The target is glutaredoxin from Actinomycetota: MRDGSVMEIVLLSQDHCKWCDDAKAILERITPAYPASFVVVDLDSAAGRELAARGGVLFPPGLFIDGDLFSYGRLSQRKLARELDQQLSNRDQR

The starting binder is a nanobody, numbered sequentially along its chain: QVQLVESGGGLVQPGRSLRLSCAASGYIASKYTRAWYRQAPGKQRELVASITRNGRANYADSVKGRFTISRDNGKNTVYLQMNSLKPEDTAVYYCNVLAYDYWGQGTQVTVSS

Predicted starting complex, target first:
Amino acid sequence: MRDGSVMEIVLLSQDHCKWCDDAKAILERITPAYPASFVVVDLDSAAGRELAARGGVLFPPGLFIDGDLFSYGRLSQRKLARELDQQLSNRDQR
Amino acid sequence: QVQLVESGGGLVQPGRSLRLSCAASGYIASKYTRAWYRQAPGKQRELVASITRNGRANYADSVKGRFTISRDNGKNTVYLQMNSLKPEDTAVYYCNVLAYDYWGQGTQVTVSS
């Protein structure tokens, strides 16, 4: 059933992190174009450290889509948008 | 490689309508989400509307109920029907394929008395 599922993106982020700031800008620009939302989790929080360890994030930012690691380090808008389009195609087939 | 050409902009009075078109050529853009963004002078480019490959549309709150996005995959073209235009809609409108981070050259829409 595809009836209003919103892809949930988690950005694992730190202060004073250029790539993290760039990732936030990318997410703000492109997530409105998809049935997607994002939240930012502080890597230095207990929850953030646990997520980084479980996900295998070696350095910030980390980006998760519906709980699965998508990437860490410098975020590519092109790769993220292609993944979001692919996820929509997969949902239509369910 | 995708090339995008916007058309349909112009100068209109408040309350009037315009229809923007975005023709794509070259590579197949029908597989990807198409979007319209706009940029007013001194402001950041903002999403106006998007349409996914399966036809799901999303809109900025500021245009909901007034603008309608649609696509014609046979012509590889996306349209933005803009009704009840307001001065605040004045901007350059860009179409885009986000999966390629590829933009058209823009079309000016000016809403003024």

Every structure and binding verdict here is predicted, not measured.

Binder T33 rests against target Y34 and hydrogen-bonds to target D85, while binder L98 touches target I30. Can you tell me if T33->H/L98->F compromises predicted binding? Yes, severely. No reliable pose emerges, perhaps because the rings need more room than this surface offers.

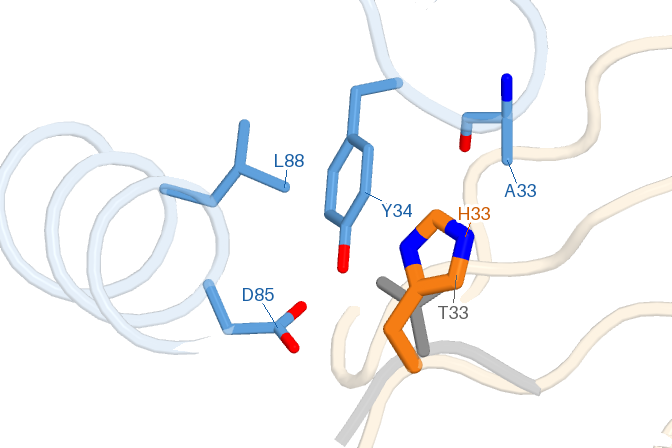
T33->H overlaid on the starting pose, with the old side chain gray, the new one orange, and target Y34 and D85 among the blue residues. Each close-up shows one of several predicted models, with close polar atoms joined by dashes; the text follows the consensus of the predictions, so the two can differ.

With the same contacts at stake, is T33->I/L98->N expected to bind worse? Yes, far worse, again without a dependable pose. Removing a hydroxyl near an aspartate and putting an amide against isoleucine could both hurt.

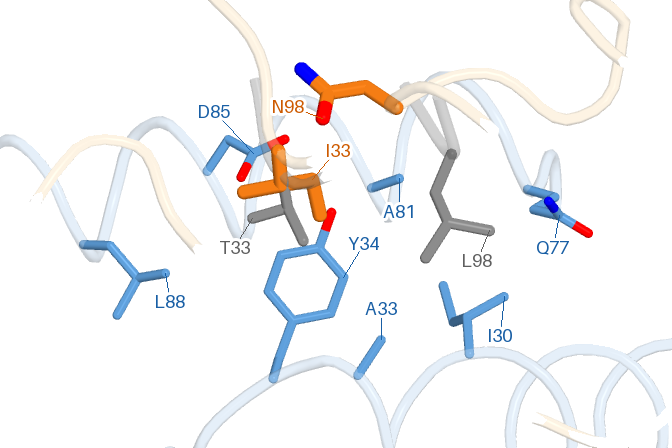
T33->I/L98->N overlaid on the starting pose, near target I30, Y34 and D85.

Binder Y32 lies against target D85, and binder T52 against target L88. Is Y32->H/T52->L a predicted improvement or a regression? An improvement, and this candidate becomes the reference on which we build. H32 hydrogen-bonds to target D85, and L52 spans target P35 and L88. Target D92 trades its bond with binder N54 for a salt bridge with binder R53. Both substitutions plausibly suit their neighbors, polar with polar and hydrophobic with hydrophobic.

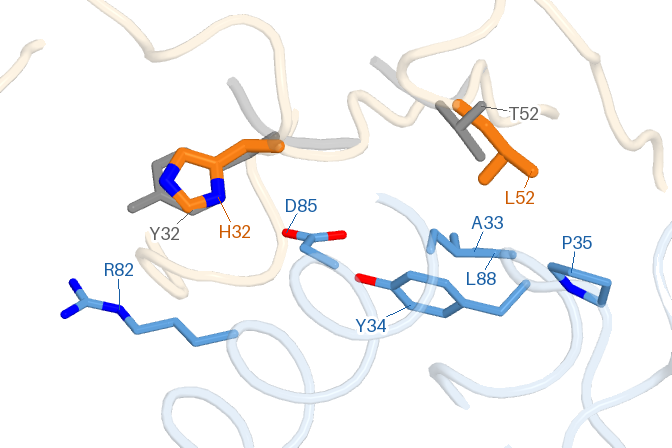
Y32->H/T52->L beside target P35, D85 and L88.

Binder N54 now only grazes target D92, while binder D101 hydrogen-bonds to target Q77 and touches R78. What is the expected effect of N54->K/D101->N? Diminished binding. K54 reaches target D92, but binder R53 loses its salt bridge there, and N101 keeps target Q77 while leaving R78. Adjacent positive charges may compete, or the lost negative charge may matter.

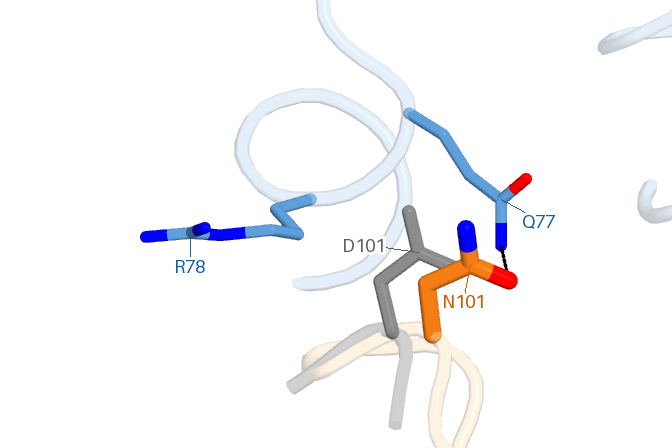
D101->N beside target Q77 and R78.

Binder T33 holds target Y34 and D85, and binder R53 meets target S89 and D92. Should T33->Y/R53->K bind worse than the reference? Yes, the prediction is far worse. The complex cannot be placed confidently, and crowding by the tyrosine is one possible cause.

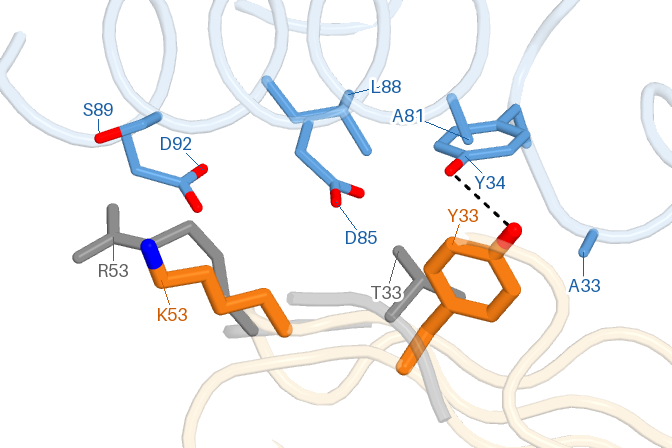
T33->Y/R53->K with target Y34, D85, S89 and D92.

Binder R56 skims target G4 and P35, while binder T33 bonds to target D85. Does T33->E/R56->I compromise modelled binding? Yes, badly. There is no trustworthy pose to inspect, but glutamate would plausibly repel that aspartate.

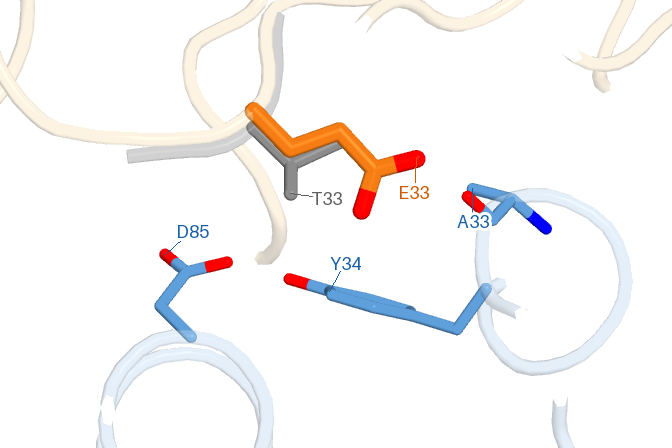
T33->E overlaid on the reference pose, near target A33, Y34 and D85.

In the binder's CDR3 loop, L98 touches target I30 and Y34, and D101 meets target Q77 and R78. Is L98->V/D101->F predicted to bind worse? Yes, much worse. V98 keeps its partners and adds target A33 and a backbone bond to Q77, while F101 lies against target R29 and Q77. However, binder T33 loses its backbone bond to target D85, and binder R53 its salt bridge. The new contacts may come at the price of shifting the whole binder.

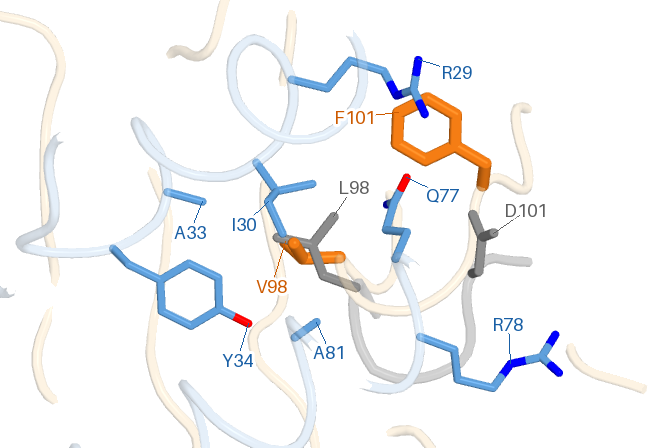
L98->V/D101->F among target R29, I30, Y34 and Q77.

Binder K31 hydrogen-bonds to target Q86, and binder A99 nestles against target R82, bonding through its backbone. Is K31->F/A99->G an improvement or a regression? A large predicted regression, with no convincing pose. Phenylalanine cannot make lysine's hydrogen bond, and glycine may loosen CDR3.

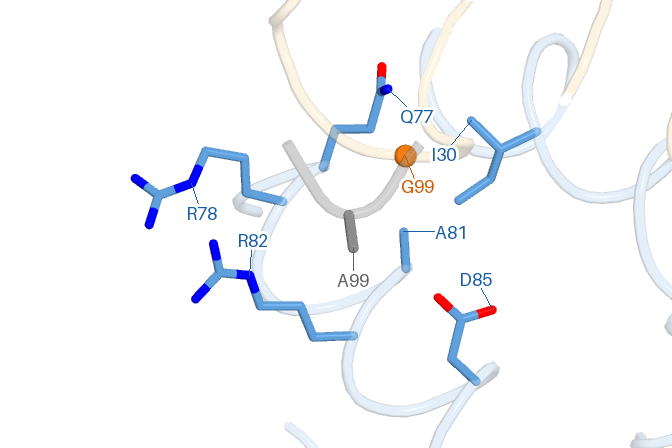
A99->G overlaid on the reference pose, near target A81 and R82.

Return to binder T33, against target Y34 and D85, and binder R56, skimming target G4 and P35. What should we expect from T33->W/R56->T? Sharply diminished predicted binding. The binder's placement is uncertain, possibly because tryptophan overfills the space threonine occupies.

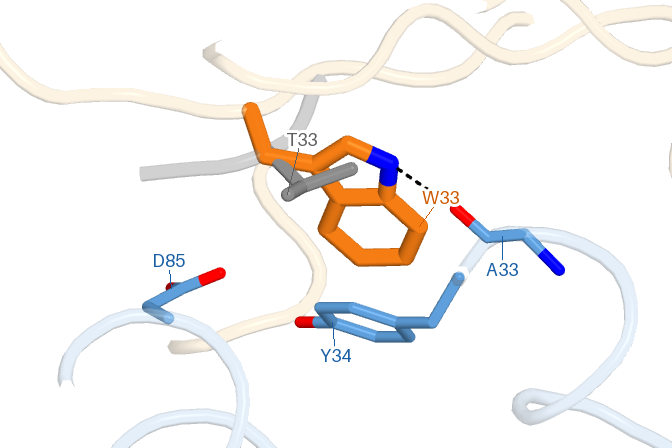
T33->W beside target A33, Y34 and D85.

In CDR1, binder K31 bonds to target Q86, and binder T33 to target D85. Should K31->Q/T33->G bind worse than the reference? Yes, it is predicted to. A pose survives, but neither new residue keeps a steady contact, binder H32 loses its bond to target D85, and binder L52 shifts from target P35 and L88 to Y34. Glycine probably fits but offers little grip.

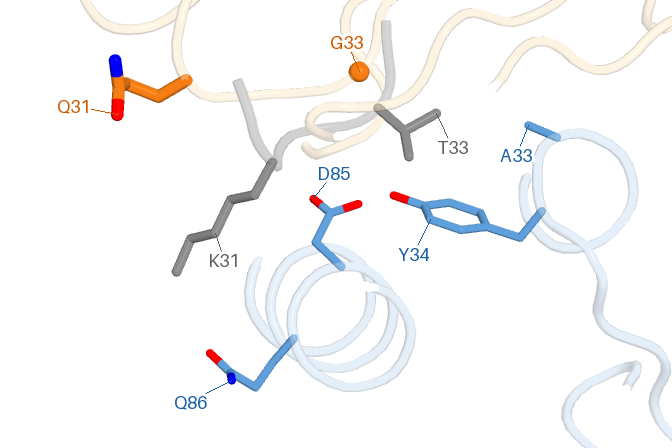
K31->Q/T33->G with target Y34, D85 and Q86.

In CDR2, binder R53 touches target S89 and forms a salt bridge with D92, which binder N54 only brushes. Can you tell me if R53->N/N54->K compromises binding? It doesn't; predicted binding strengthens, and this candidate becomes the reference. N53 hydrogen-bonds to target D92, while K54 lies against that residue and bonds to its backbone. N54->K also appears in an earlier, weaker candidate, so lysine may work best with a neutral neighbor, though that candidate also changes binder D101.

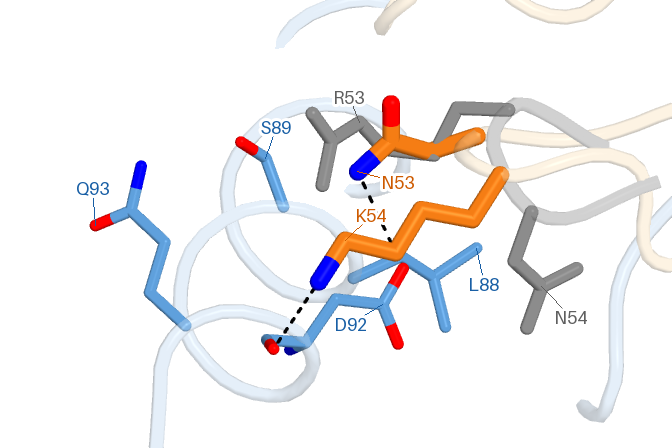
R53->N/N54->K beside target S89, D92 and Q93.

Binder N53 now bonds to target D92, and binder A99 still sits against target R82. Is N53->Q/A99->G expected to bind worse? Yes, far worse. Q53 finds no stable partner, G99 retains only its backbone bond, and binder K31 and T33 lose hydrogen bonding. Glutamine may be too long, and alanine's methyl may help seat the loop.

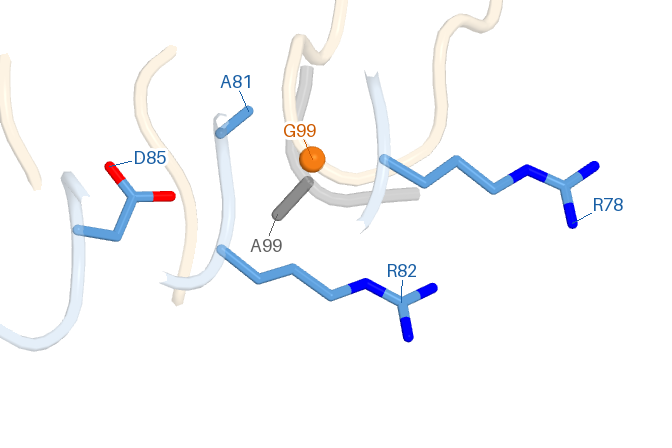
A99->G beside target A81, R82 and D85.

Binder K31 contacts target Q86 and S89, and binder L52 covers target P35 and L88. Is K31->R/L52->S a step forward or back? A step back in predicted binding. Both new residues make only glancing contact, and target D92 gains a salt bridge with binder R56 but loses its bond to binder N53. Serine is probably too small and polar for leucine's patch.

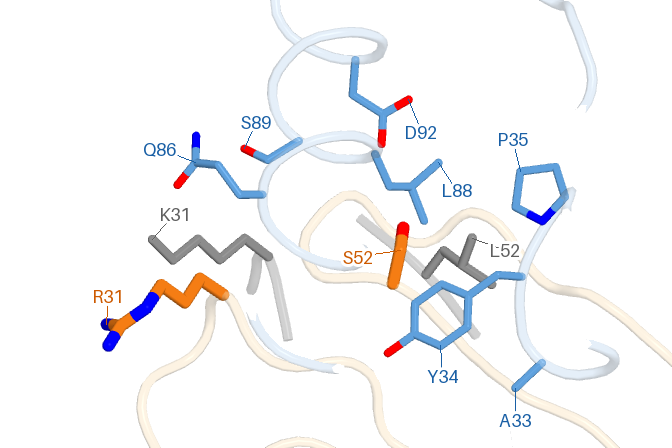
K31->R/L52->S near target P35, Q86, L88 and S89.

Binder T33 engages target Y34 and D85, and binder Y100 leans on target R82. What is the expected effect of T33->V/Y100->Q? Greatly diminished binding, with no reliable pose. Valine has nearly threonine's shape, which suggests the hydroxyl matters, although losing the ring at binder position 100 could contribute.

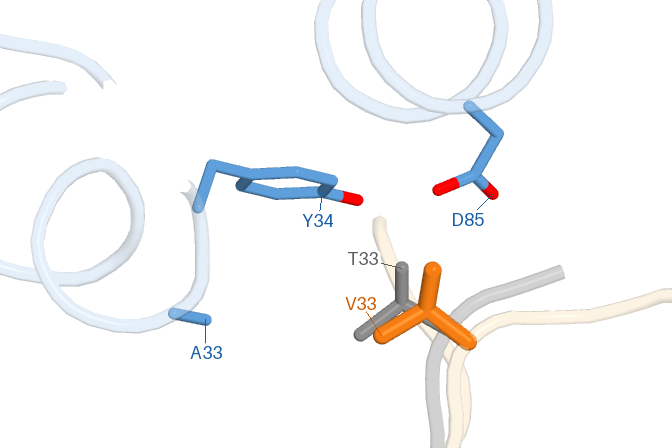
T33->V overlaid on the reference pose, near target Y34 and D85.

Binder K54 bonds to the backbone of target D92, and binder Y100 rests on target R82. Should K54->S/Y100->H bind worse than the reference? Yes, the computed outcome is worse. Both replacements scarcely reach the target, and binder N53 loses its bond to target D92. The shorter side chains may simply leave gaps.

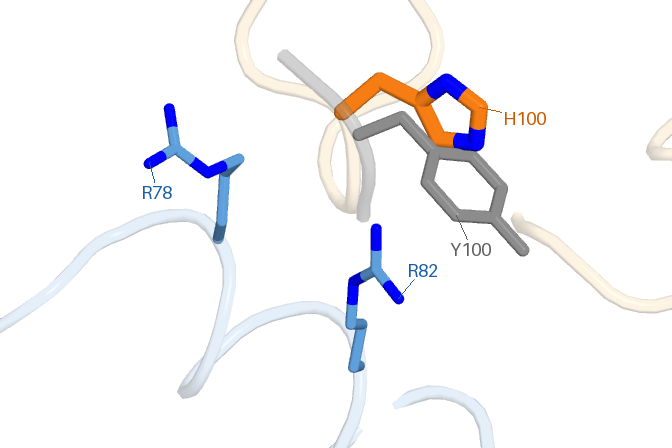
Y100->H beside target R78 and R82.

Binder L52 sits against target P35 and L88, and binder Y100 against target R82. Does L52->F/Y100->F compromise binding? No, predicted binding is about the same, and the reference stays. F52 contacts target D85, L88 and S89, and F100 keeps target R82. Binder R56 gains a salt bridge to target D92, while binder K31 loses its bond to target Q86, so gains and losses may cancel.

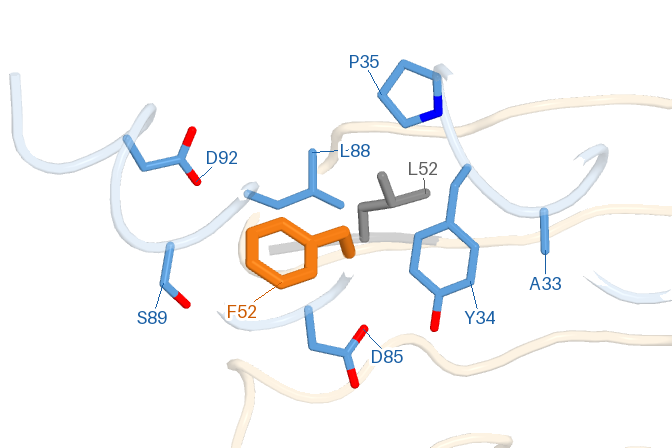
L52->F among target P35, D85, L88 and S89.

Binder L98 lies on target I30 and Y34, with binder Y100 on target R82. Is L98->Q/Y100->F an improvement or a regression? A predicted regression. Both positions keep their partners and binder Y37 merely loses its packing against target R29, so the contacts explain little. Glutamine may be too polar for this hydrophobic spot.

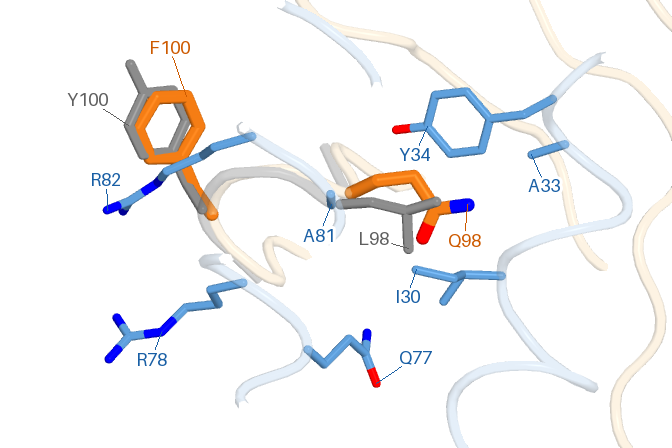
L98->Q/Y100->F with target I30, Y34 and R82.

Binder K31 hydrogen-bonds to target Q86, and binder N53 to target D92. What effect do you expect from K31->G/N53->L? Predicted binding falls steeply. G31 only brushes target D85, L53 has no lasting contact, and binder L52 and Y100 slip off target P35 and R82, respectively. Losing the polar side chains probably loosens the wider interface.

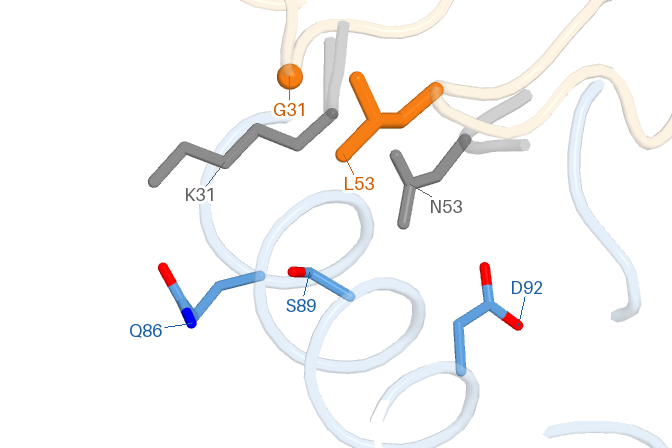
K31->G/N53->L beside target Q86, S89 and D92.

The best design overall carries Y32->H/T52->L/R53->N/N54->K, has a confidently modelled interface, and is predicted to bind far better than the start: QVQLVESGGGLVQPGRSLRLSCAASGYIASKHTRAWYRQAPGKQRELVASILNKGRANYADSVKGRFTISRDNGKNTVYLQMNSLKPEDTAVYYCNVLAYDYWGQGTQVTVSS

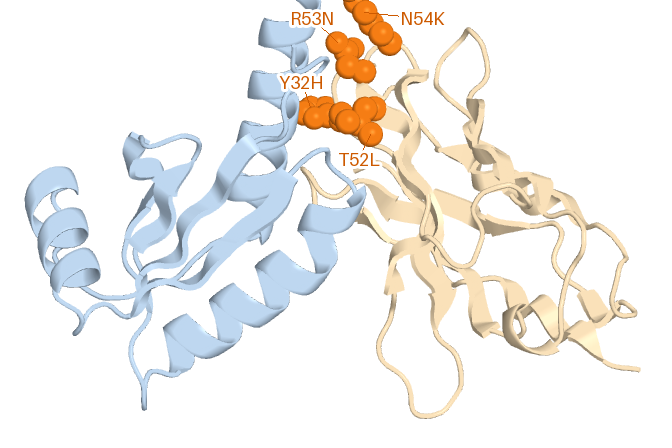
The whole complex, with the target pale blue, the binder pale orange and the substituted side chains as orange spheres.

So what does this target want? Because substitutions come in pairs, each position's preference is an inference. The predictions favor threonine at binder position 33, small and able to hydrogen-bond, beside target Y34 and D85. They favor polar partners along that target helix: binder K31 for target Q86, binder H32 for target D85, and binder N53 and K54 for target D92.

They also favor hydrophobic contact, with binder L98 on target I30 and Y34, and leucine or possibly phenylalanine at binder position 52 on target L88. Target R82 suits binder A99 and a tyrosine or phenylalanine at 100, with binder D101 nearby at target R78. Binder Y37, L47, S50 and N58 hold the target's R29, P32 and A33 patch, but remain untested.

The predictions disfavor every candidate that replaces binder T33, L98, A99, K31 or D101. They likewise argue against serine at binder position 52 or 54, and against giving up the hydrogen bonds to target D85 and D92.